# Changes to a nanobody against a Zwartia CMD domain-containing protein

The target was a CMD domain-containing protein from Zwartia: MTNPPASAPQQDTLDRILGLTPGSLAFETRHQRAKVVDATQASEDLLLGAPIEGLPMSDRLLVALLACALTPSPELSAEYARRLHALNVPASLIESVSQGMIEQIQDTRLKQILSFTNTLITEPIKADKQALLTLQASGLTTPQITALAQLIAFVSYQVRVSAGLKALKTFGAQS

The starting nanobody, numbered sequentially along the chain: QVQLVESGGGLVQPGRSLRLSCAASGYISNFDFEAWYRQAPGKQRELVASIIMGVLRLYADSVKGRFTISRDNGKNTVYLQMNSLKPEDTAVYYCNVFLGQYWGQGTQVTVSS

Co-folded model of the target and the binder:
């Protein structure tokens, strides 16, 4: 946990964006595996809350936003877009990425990062040795590529958990 | 709860091979990250190898071509095959899953003539 710790506990991101409240079916079911819940939030905090050398927060949030656009997840897309706006990332860039449109990006390094993100999510078999060499040619080190890939995998996992919790929330509301 | 147990370390001569294993217990389905790290005395822990999203294999430059990471989906086990071992590979090797949140206790590898 890298946040200033002590004055109030932070609300879990998925609980917040999906409106999961204590006592509800979805909340109680999710929290039966408390260590997984805690590990999920800790992974988000590490990958999207702490500094990573060579991977600015705005780049990492754009990766997360693109991953959410491609899978897709409306709730996570909205959350990551909100964080990007709070960092004063240009609205036109946020809008393009939220729609999965990266062809017009002028920053070559960012474009390569987002192209790798698209490949790993939509055509993972093609995320091979050549894709890694392309990232290295753009100036990313092996640790930076590892962190980027970890972030993509985490957001893909986060989308899957979110979809399951939405379904459970809908079922509980119909009863 | 996930628990990780590394095994397979030991003392070997340069040029020899070892195979490290990391057995995971508990709920680990849909983990899209498995890795081996190592830490030599007085040095920072470094990534040795990882499998990401089941398809992307990444290796440190110092081990590329000599080490191979793999997994046995049926047994929840991750392996590190270490060939052509060098004294510089001497370290405690740690298994890591779920994006850095679950760590094993480590297994010592010593490569010495």
């Amino acid at each position: 946990m890298t946040n200033p710790p002590a004055s109030a506990p932070q609300q879990d991101t998925l609980d917040r964006i999906l409106g999961l409240t204590p006592g509800s079916l979805a909340f109680e079911t999710r929290h039966q595996r408390a260590k997984v819940v805690d590990a999920t939030q800790a992974s988000e905090d590490l990958l999207l809350g702490a500094p990573i050398e060579g991977l600015p927060m705005s780049d990492r949030l754009l990766v997360a936003l693109l991953a959410c656009a491609l899978t897709p997840s409306p709730e996570l897309s909205a959350e990551y877009a909100r964080r990007l706006h709070a960092l004063n990332v240009p609205a036109s860039l946020i809008e393009s990425v939220s729609q999965g449109m990266i062809e017009q990006i002028q920053d070559t390094r960012l474009k390569q990062i987002l192209s790798f993100t698209n490949t790993l999510i939509t055509e993972p078999i093609k995320a091979d040795k050549q894709a890694l060499l392309t990232l290295q040619a753009s100036g990313l080190t092996t640790p930076q590529i590892t962190a980027l890939a970890q972030l993509i995998a985490f957001v893909s996992y986060q989308v899957r958990v979110s979809a399951g919790l939405k379904a459970l929330k809908t079922f509980g509301a119909q009863s | 709860q996930v628990q990780l147990v590394e095994s397979g370390g030991g003392l070997v001569q340069p040029g020899r091979s070892l195979r490290l294993s990391c057995a995971a217990s508990g709920y680990i389905s849909n983990f899209d990250f498995e890795a081996w790290y190592r830490q030599a005395p007085g040095k920072q822990r470094e990534l040795v190898a990882s499998i990401i999203m089941g398809v992307l294999r990444l290796y440190a430059d110092s081990v590329k071509g000599r080490f191979t990471i793999s997994r046995d989906n049926g047994k929840n086990t991750v392996y590190l095959q270490m060939n052509s071992l060098k004294p510089e590979d001497t370290a405690v090797y740690y298994c890591n899953v779920f994006l850095g949140q679950y760590w094993g206790q480590g297994t010592q590898v010593t490569v010495s003539s």

All structures and binding outcomes here were computed; none was measured.

## p.Asp32Phe + p.Leu58Ile + p.His101 from Gln (p.Gln101His)

The binder's Asp32 formed a salt bridge with target Arg160, Leu58 rested on target Leu132, Ile145 and Thr146, and Gln101 on target Ala39. The calculation favored this candidate, which became the parent sequence. Phe32 lay against target Ala153, Phe154 and Tyr157, Ile58 lost Leu132, and His101 added target Ala42 and a hydrogen bond to Ser43. Together, the new contacts probably outweighed the lost salt bridge.

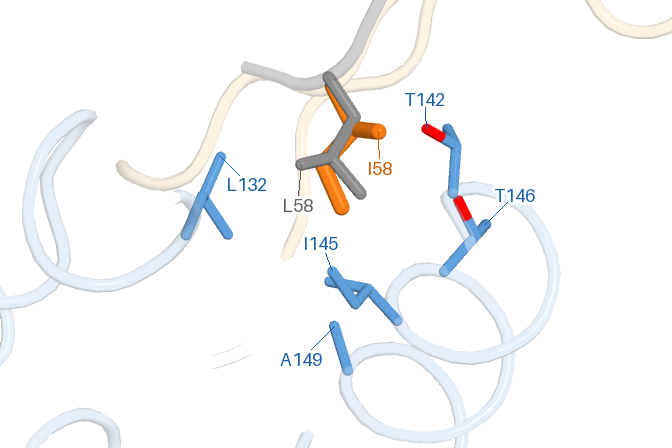
Binder p.Leu58Ile near target Leu132, Ile145 and Thr146, with the old side chain gray, the new orange and the target blue. Throughout, dashed lines are the polar contacts of just the one model drawn; some don't hold up in repeat predictions, and the text doesn't count them.

## p.Ile58Tyr + p.Tyr102Asn

Ile58 contacted target Ile145 and Thr146, while Tyr102 grazed target Lys35 and Val36. The modelled interface deteriorated sharply. The binder shifted, Tyr58 kept only Thr146, and Asn102 made no lasting contact. The ring may have been too bulky for position 58.

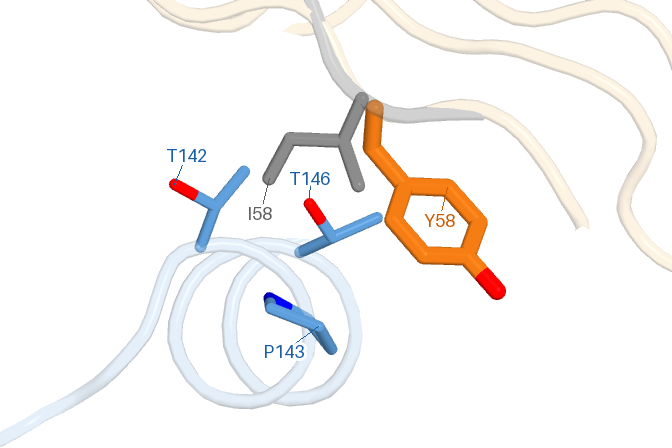
p.Ile58Tyr near target Thr142, Pro143 and Thr146, with the old binder superposed on the new pose.

## p.Ile28Tyr + p.Ile58Arg

Ile28 had no stable partner, whereas Ile58 lay on target Ile145 and Thr146. The pair was predicted to be strongly deleterious. No reliable pose emerged, though a long, charged arginine plausibly suited that largely nonpolar patch poorly.

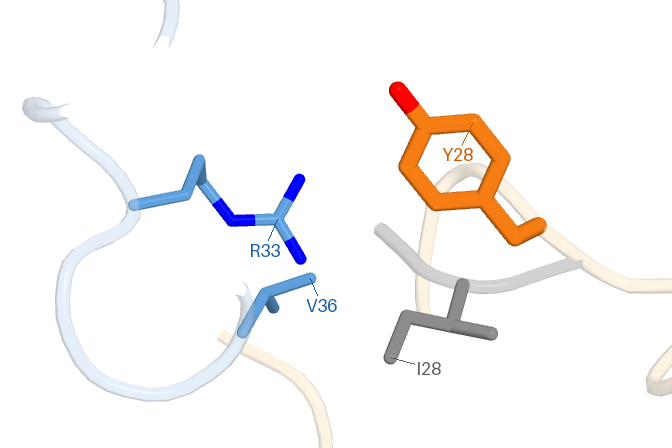
p.Ile28Tyr near target Arg33 and Val36, superposed on the parent's pose.

## p.Tyr27Val + p.Ile58Leu + p.Leu99Asp

Tyr27 leaned on target Arg33, Ile58 on Ile145 and Thr146, and Leu99 on target Ser43, Leu47 and Gln150. By the model, this candidate was far less likely to bind. Its placement was uncertain. Since the starting design had accommodated Leu58, burying a charge at 99 seemed the likelier problem.

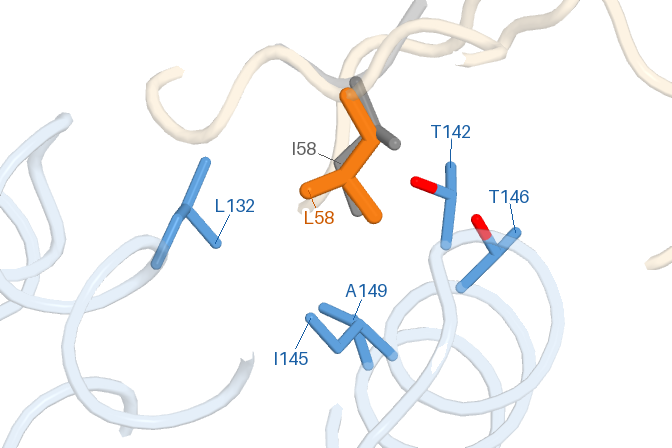
p.Ile58Leu near target Leu132, Ile145 and Thr146.

## p.Tyr27Ser + p.Leu56Phe + p.Ile58Asp

Tyr27 touched target Arg33, while Leu56 and Ile58 covered target Leu120, Leu132, Ile145 and Thr146. The calculation strongly disfavored the combination and could not position it confidently. Extra bulk and a carboxylate may both have disturbed this hydrophobic surface.

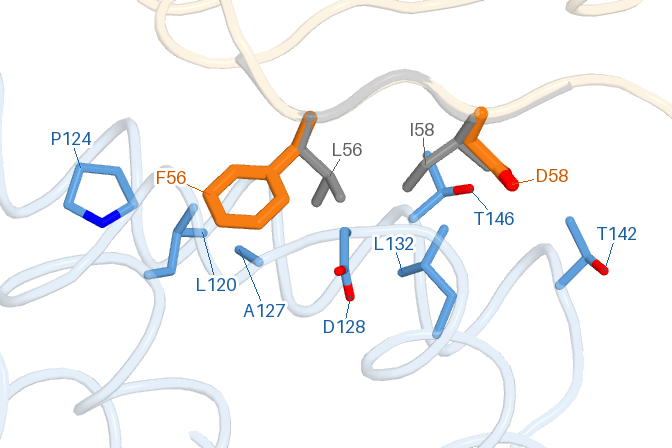
p.Leu56Phe + p.Ile58Asp near target Leu120, Leu132 and Thr146, superposed on the parent's pose.

## p.Phe98Leu + p.Leu99Met

In CDR3, Phe98 spanned target Val36, Ala39, Thr40 and Tyr157, and Leu99 met target Ser43, Leu47 and Gln150. The modelled interface deteriorated. Leu98 retained only Tyr157, while Met99 traded target Leu47 for Ala153 and Phe154. These two replacements perhaps filled the space between the helices less well together.

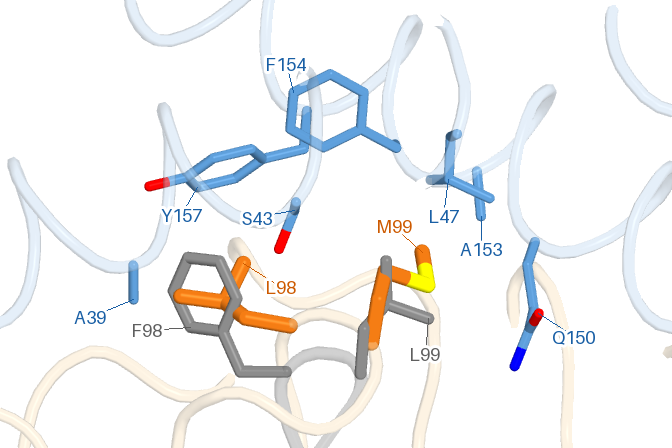
p.Phe98Leu + p.Leu99Met near target Ser43, Phe154 and Tyr157.

## p.Ser29Phe + p.Ile52Val

Ser29 had no persistent contact, and Ile52 sat against target Ala149. The changes were predicted to be beneficial and entered the parent sequence. Phe29 found no steady partner and Val52 still touched Ala149, so the contacts left the gain unexplained.

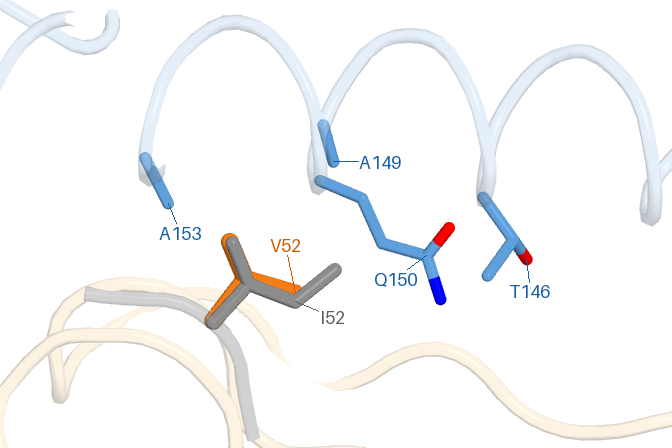
p.Ile52Val near target Thr146, Ala149 and Ala153.

## p.Tyr27Trp + p.Phe32Ile

Tyr27 now lacked a steady contact, while Phe32 rested on target Ala153 and Tyr157. The prediction was neutral, and the parent sequence stayed. Trp27 remained unengaged and Ile32 kept both partners, suggesting that an aliphatic side chain could serve at 32.

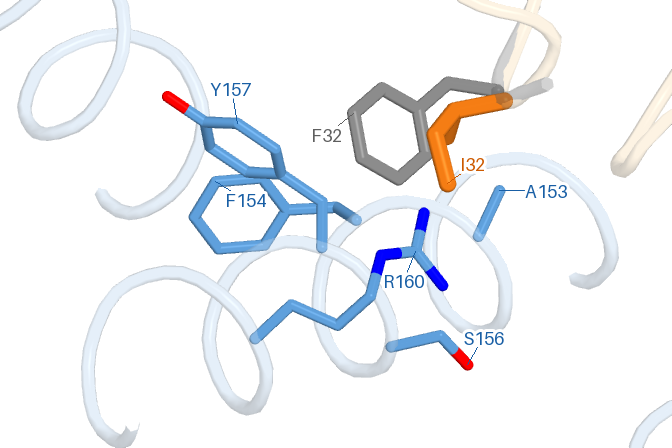
p.Phe32Ile near target Ala153, Tyr157 and Arg160.

## p.Phe32Tyr + p.Met53Asp

Phe32 covered target Ala153 and Tyr157, and Met53 nestled among target Leu120, Ile152 and Ala153. This candidate was heavily disfavored by the calculation. Tyr32 gained target Phe154 and a hydrogen bond to Ser43, but Asp53 held only Ala153. Replacing hydrophobic packing with a short, charged group was the probable cost.

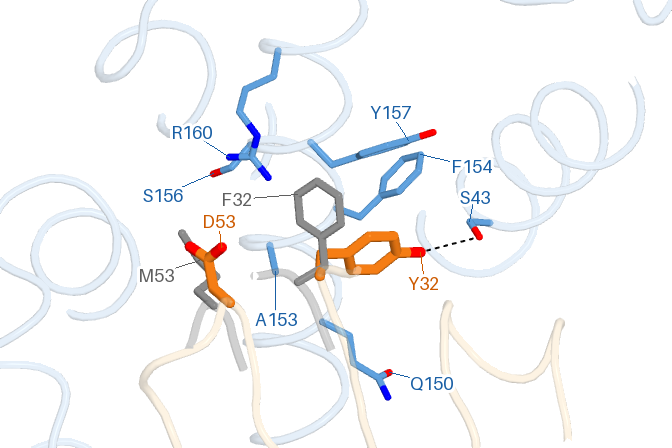
p.Phe32Tyr + p.Met53Asp near target Ser43, Ala153 and Tyr157.

## p.Ser50Arg + p.Phe98Ile + p.His101Gly

Ser50 made no regular contact, Phe98 touched target Ala39, Thr40 and Tyr157, and His101 touched Ala39 and hydrogen-bonded to target Ser43. Binding became much less likely, by the model. Without a trustworthy pose the cause was unclear, although glycine necessarily removed the side-chain hydrogen bond.

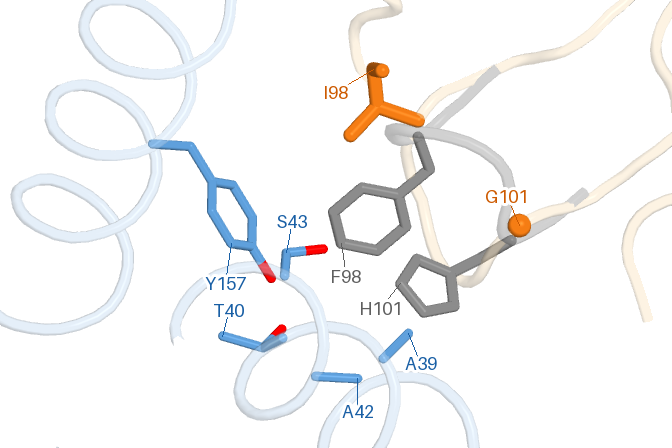
p.Phe98Ile + p.His101Gly near target Ala39, Ser43 and Tyr157, superposed on the parent's pose.

## p.Tyr27Asp + p.Ile58Ser

Tyr27 was unengaged, and Ile58 lightly brushed target Leu132, Thr142, Ile145, Thr146 and Ala149. The predicted effect was severely deleterious. Asp27 made a salt bridge with target Arg33, but Ser58 only skimmed Thr142, and the binder's Met53 lost target Ile152. Even loose nonpolar filling at 58 apparently mattered more than the new ion pair.

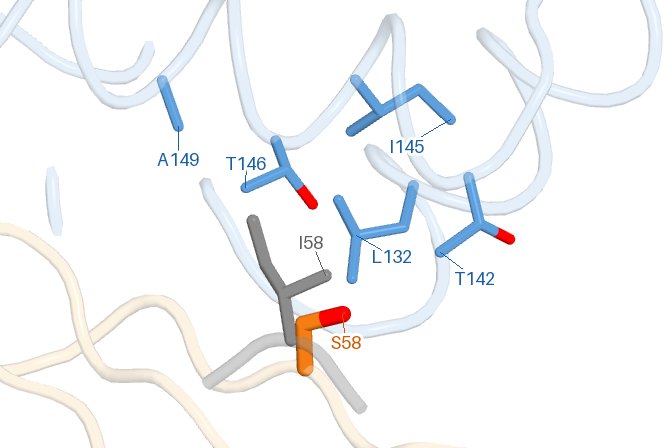
p.Ile58Ser near target Leu132, Thr142 and Ile145.

## p.Phe29Glu + p.Phe33His

Phe29 had no fixed partner, and Phe33 lay against target Gln150. The modelled interface was essentially unchanged, and neither change was kept. Glu29 grazed target Tyr157, while His33 stayed on Gln150 and added a hydrogen bond, so its ring seemed an adequate substitute.

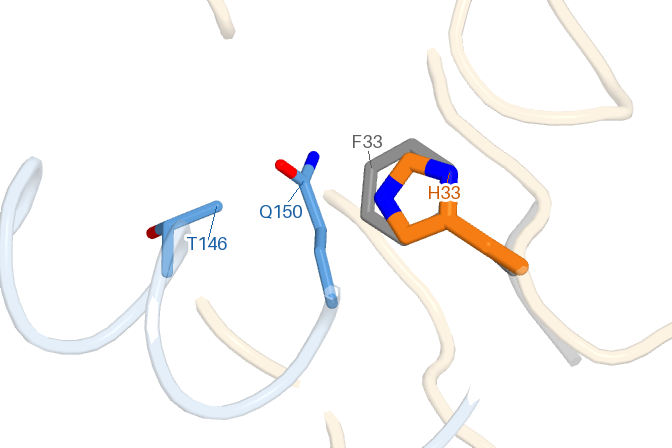
p.Phe33His near target Thr146 and Gln150.

## p.Phe29Val + p.Arg57Val

Phe29 made no sustained contact, and Arg57 just reached target Leu132. The changes were predicted to be neutral and were not retained. Each valine behaved like its predecessor, consistent with peripheral positions, although the binder's Met53 lost target Ile152.

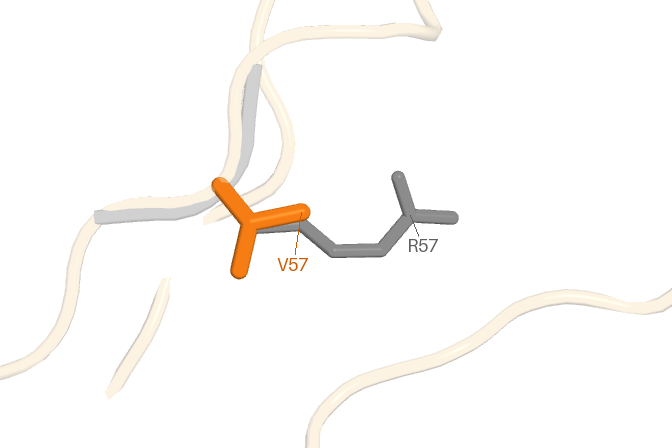
p.Arg57Val, with no target residue close enough to draw.

## p.Met53Phe + p.Phe98Leu

Met53 contacted target Leu120, Ile152 and Ala153, and Phe98 contacted target Ala39, Thr40 and Tyr157. The modelled interface improved, making this the parent sequence. Phe53 kept all of methionine's partners and added target Ser156, while Leu98 settled on Ala153, Phe154 and Tyr157. Nearby, binder Leu56 gained target Asp128, and Leu99 exchanged target Gln150 for Tyr157. Fuller packing along this helix probably helped, but Leu98 had been disfavored alongside Met99, so its value appeared to depend on context.

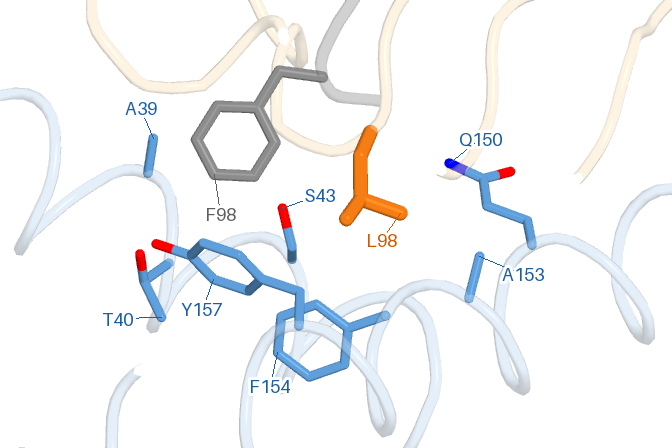
p.Phe98Leu near target Ala153, Phe154 and Tyr157.

## p.Ile28Glu + p.Leu56Gln

Ile28 lacked a stable contact, whereas Leu56 fitted among target Phe116, Ala127, Asp128 and Leu132. The calculation disfavored this candidate. Glu28 remained unengaged; Gln56 touched target Leu120 and Ala127 and hydrogen-bonded to the latter's backbone. That bond probably failed to repay the lost packing on Phe116 and Leu132.

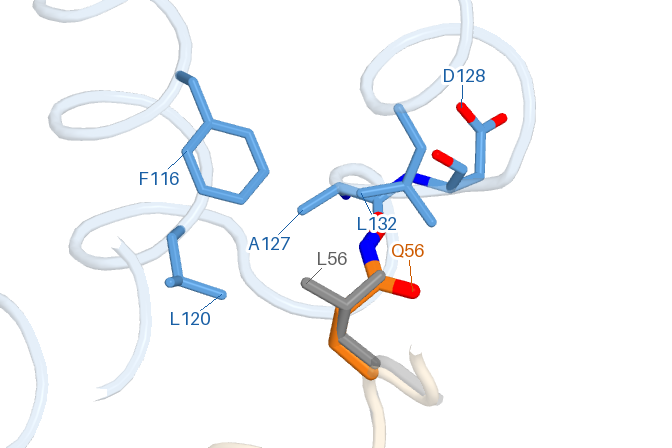
p.Leu56Gln near target Phe116, Ala127 and Leu132.

## p.Phe33Gln + p.Ser50Gly + p.Phe53Tyr

Phe33 covered target Thr146 and Gln150, Ser50 skimmed Thr146, and Phe53 met target Leu120, Ile152, Ala153 and Ser156. The model rated the candidate far less likely to bind. Gln33 hydrogen-bonded to Gln150 but lost Thr146, Gly50 made no steady contact, and Tyr53 hydrogen-bonded to Ser156 while swapping Ile152 for target Ile121. Binder Phe32, Leu56 and Ile58 each lost a partner too, suggesting that the new polar bonds came at the expense of overall fit.

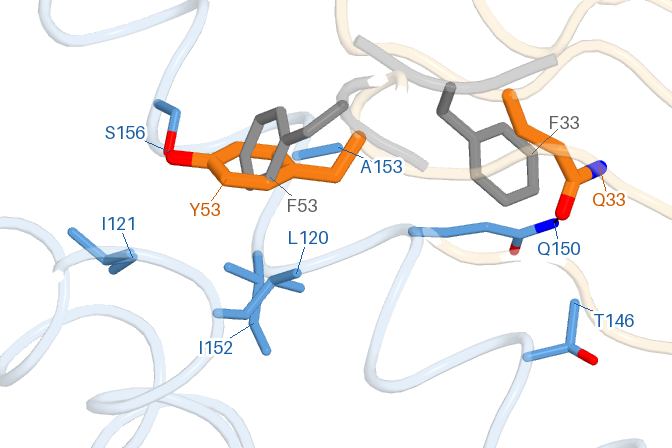
p.Phe33Gln + p.Phe53Tyr near target Gln150, Ile152 and Ser156.

## p.Asn30Gly + p.Leu98Phe + p.His101Met

Asn30 had no steady partner, and Leu98 lay on target Ala153, Phe154 and Tyr157. His101 touched target Ala42, Ser43 and Leu46, hydrogen-bonding to the Ser43 backbone. The set was predicted to be deleterious. Gly30 stayed unengaged, Phe98 kept only Tyr157, Met101 met only target Ala39, and binder Leu99 lost Tyr157. Thinner CDR3 packing and the missing hydrogen bond were the likely reasons.

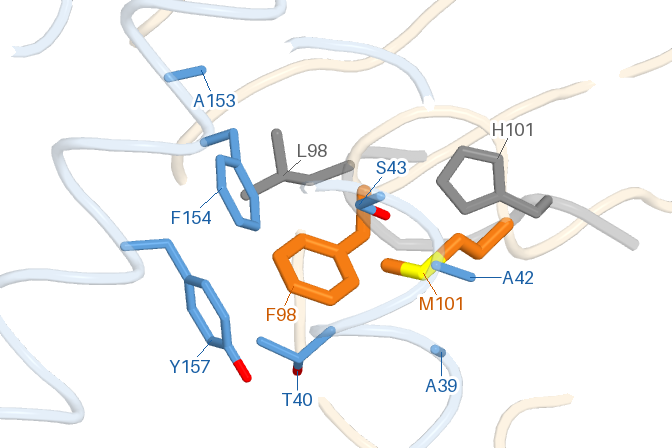
p.Leu98Phe + p.His101Met near target Ala39, Ser43 and Tyr157.

## The resulting design and the target's preferences

The best design carried p.Ser29Phe + p.Asp32Phe + p.Ile52Val + p.Met53Phe + p.Leu58Ile + p.Phe98Leu + p.Gln101His. The calculation favored it strongly over the start, with a confidently predicted interface.

Its sequence: QVQLVESGGGLVQPGRSLRLSCAASGYIFNFFFEAWYRQAPGKQRELVASIVFGVLRIYADSVKGRFTISRDNGKNTVYLQMNSLKPEDTAVYYCNVLLGHYWGQGTQVTVSS

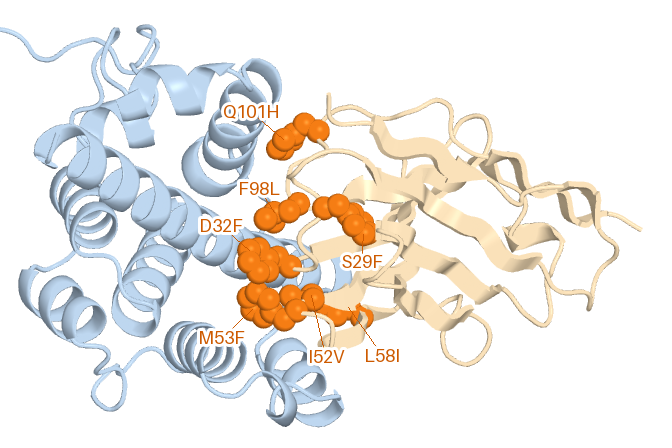
The final complex, with the target pale blue, the binder pale orange and the changed side chains as orange spheres.

The predictions favored mainly hydrophobic coverage of the target's helices. Around target Ala153, Phe154 and Tyr157, that meant a nonpolar residue at binder position 32 and leucines at 98 and 99, with Leu98 favored in the company of Phe53. In CDR2, they favored phenylalanine at 53 against target Leu120 and Ile152, valine at 52 by Ala149, and branched aliphatic residues at 56 and 58 near Phe116 and Leu132. Histidine at 101 supplied a hydrogen bond to target Ser43, and either phenylalanine or histidine suited position 33 against Gln150. Positions 27 and 29 appeared tolerant.

Since changes always came in groups, individual effects remained inferences. Still, the predictions argued against charge at 53, 58 or 99, against small polar or bulky aromatic residues at 58, and against giving up hydrophobic packing for an extra hydrogen bond or salt bridge.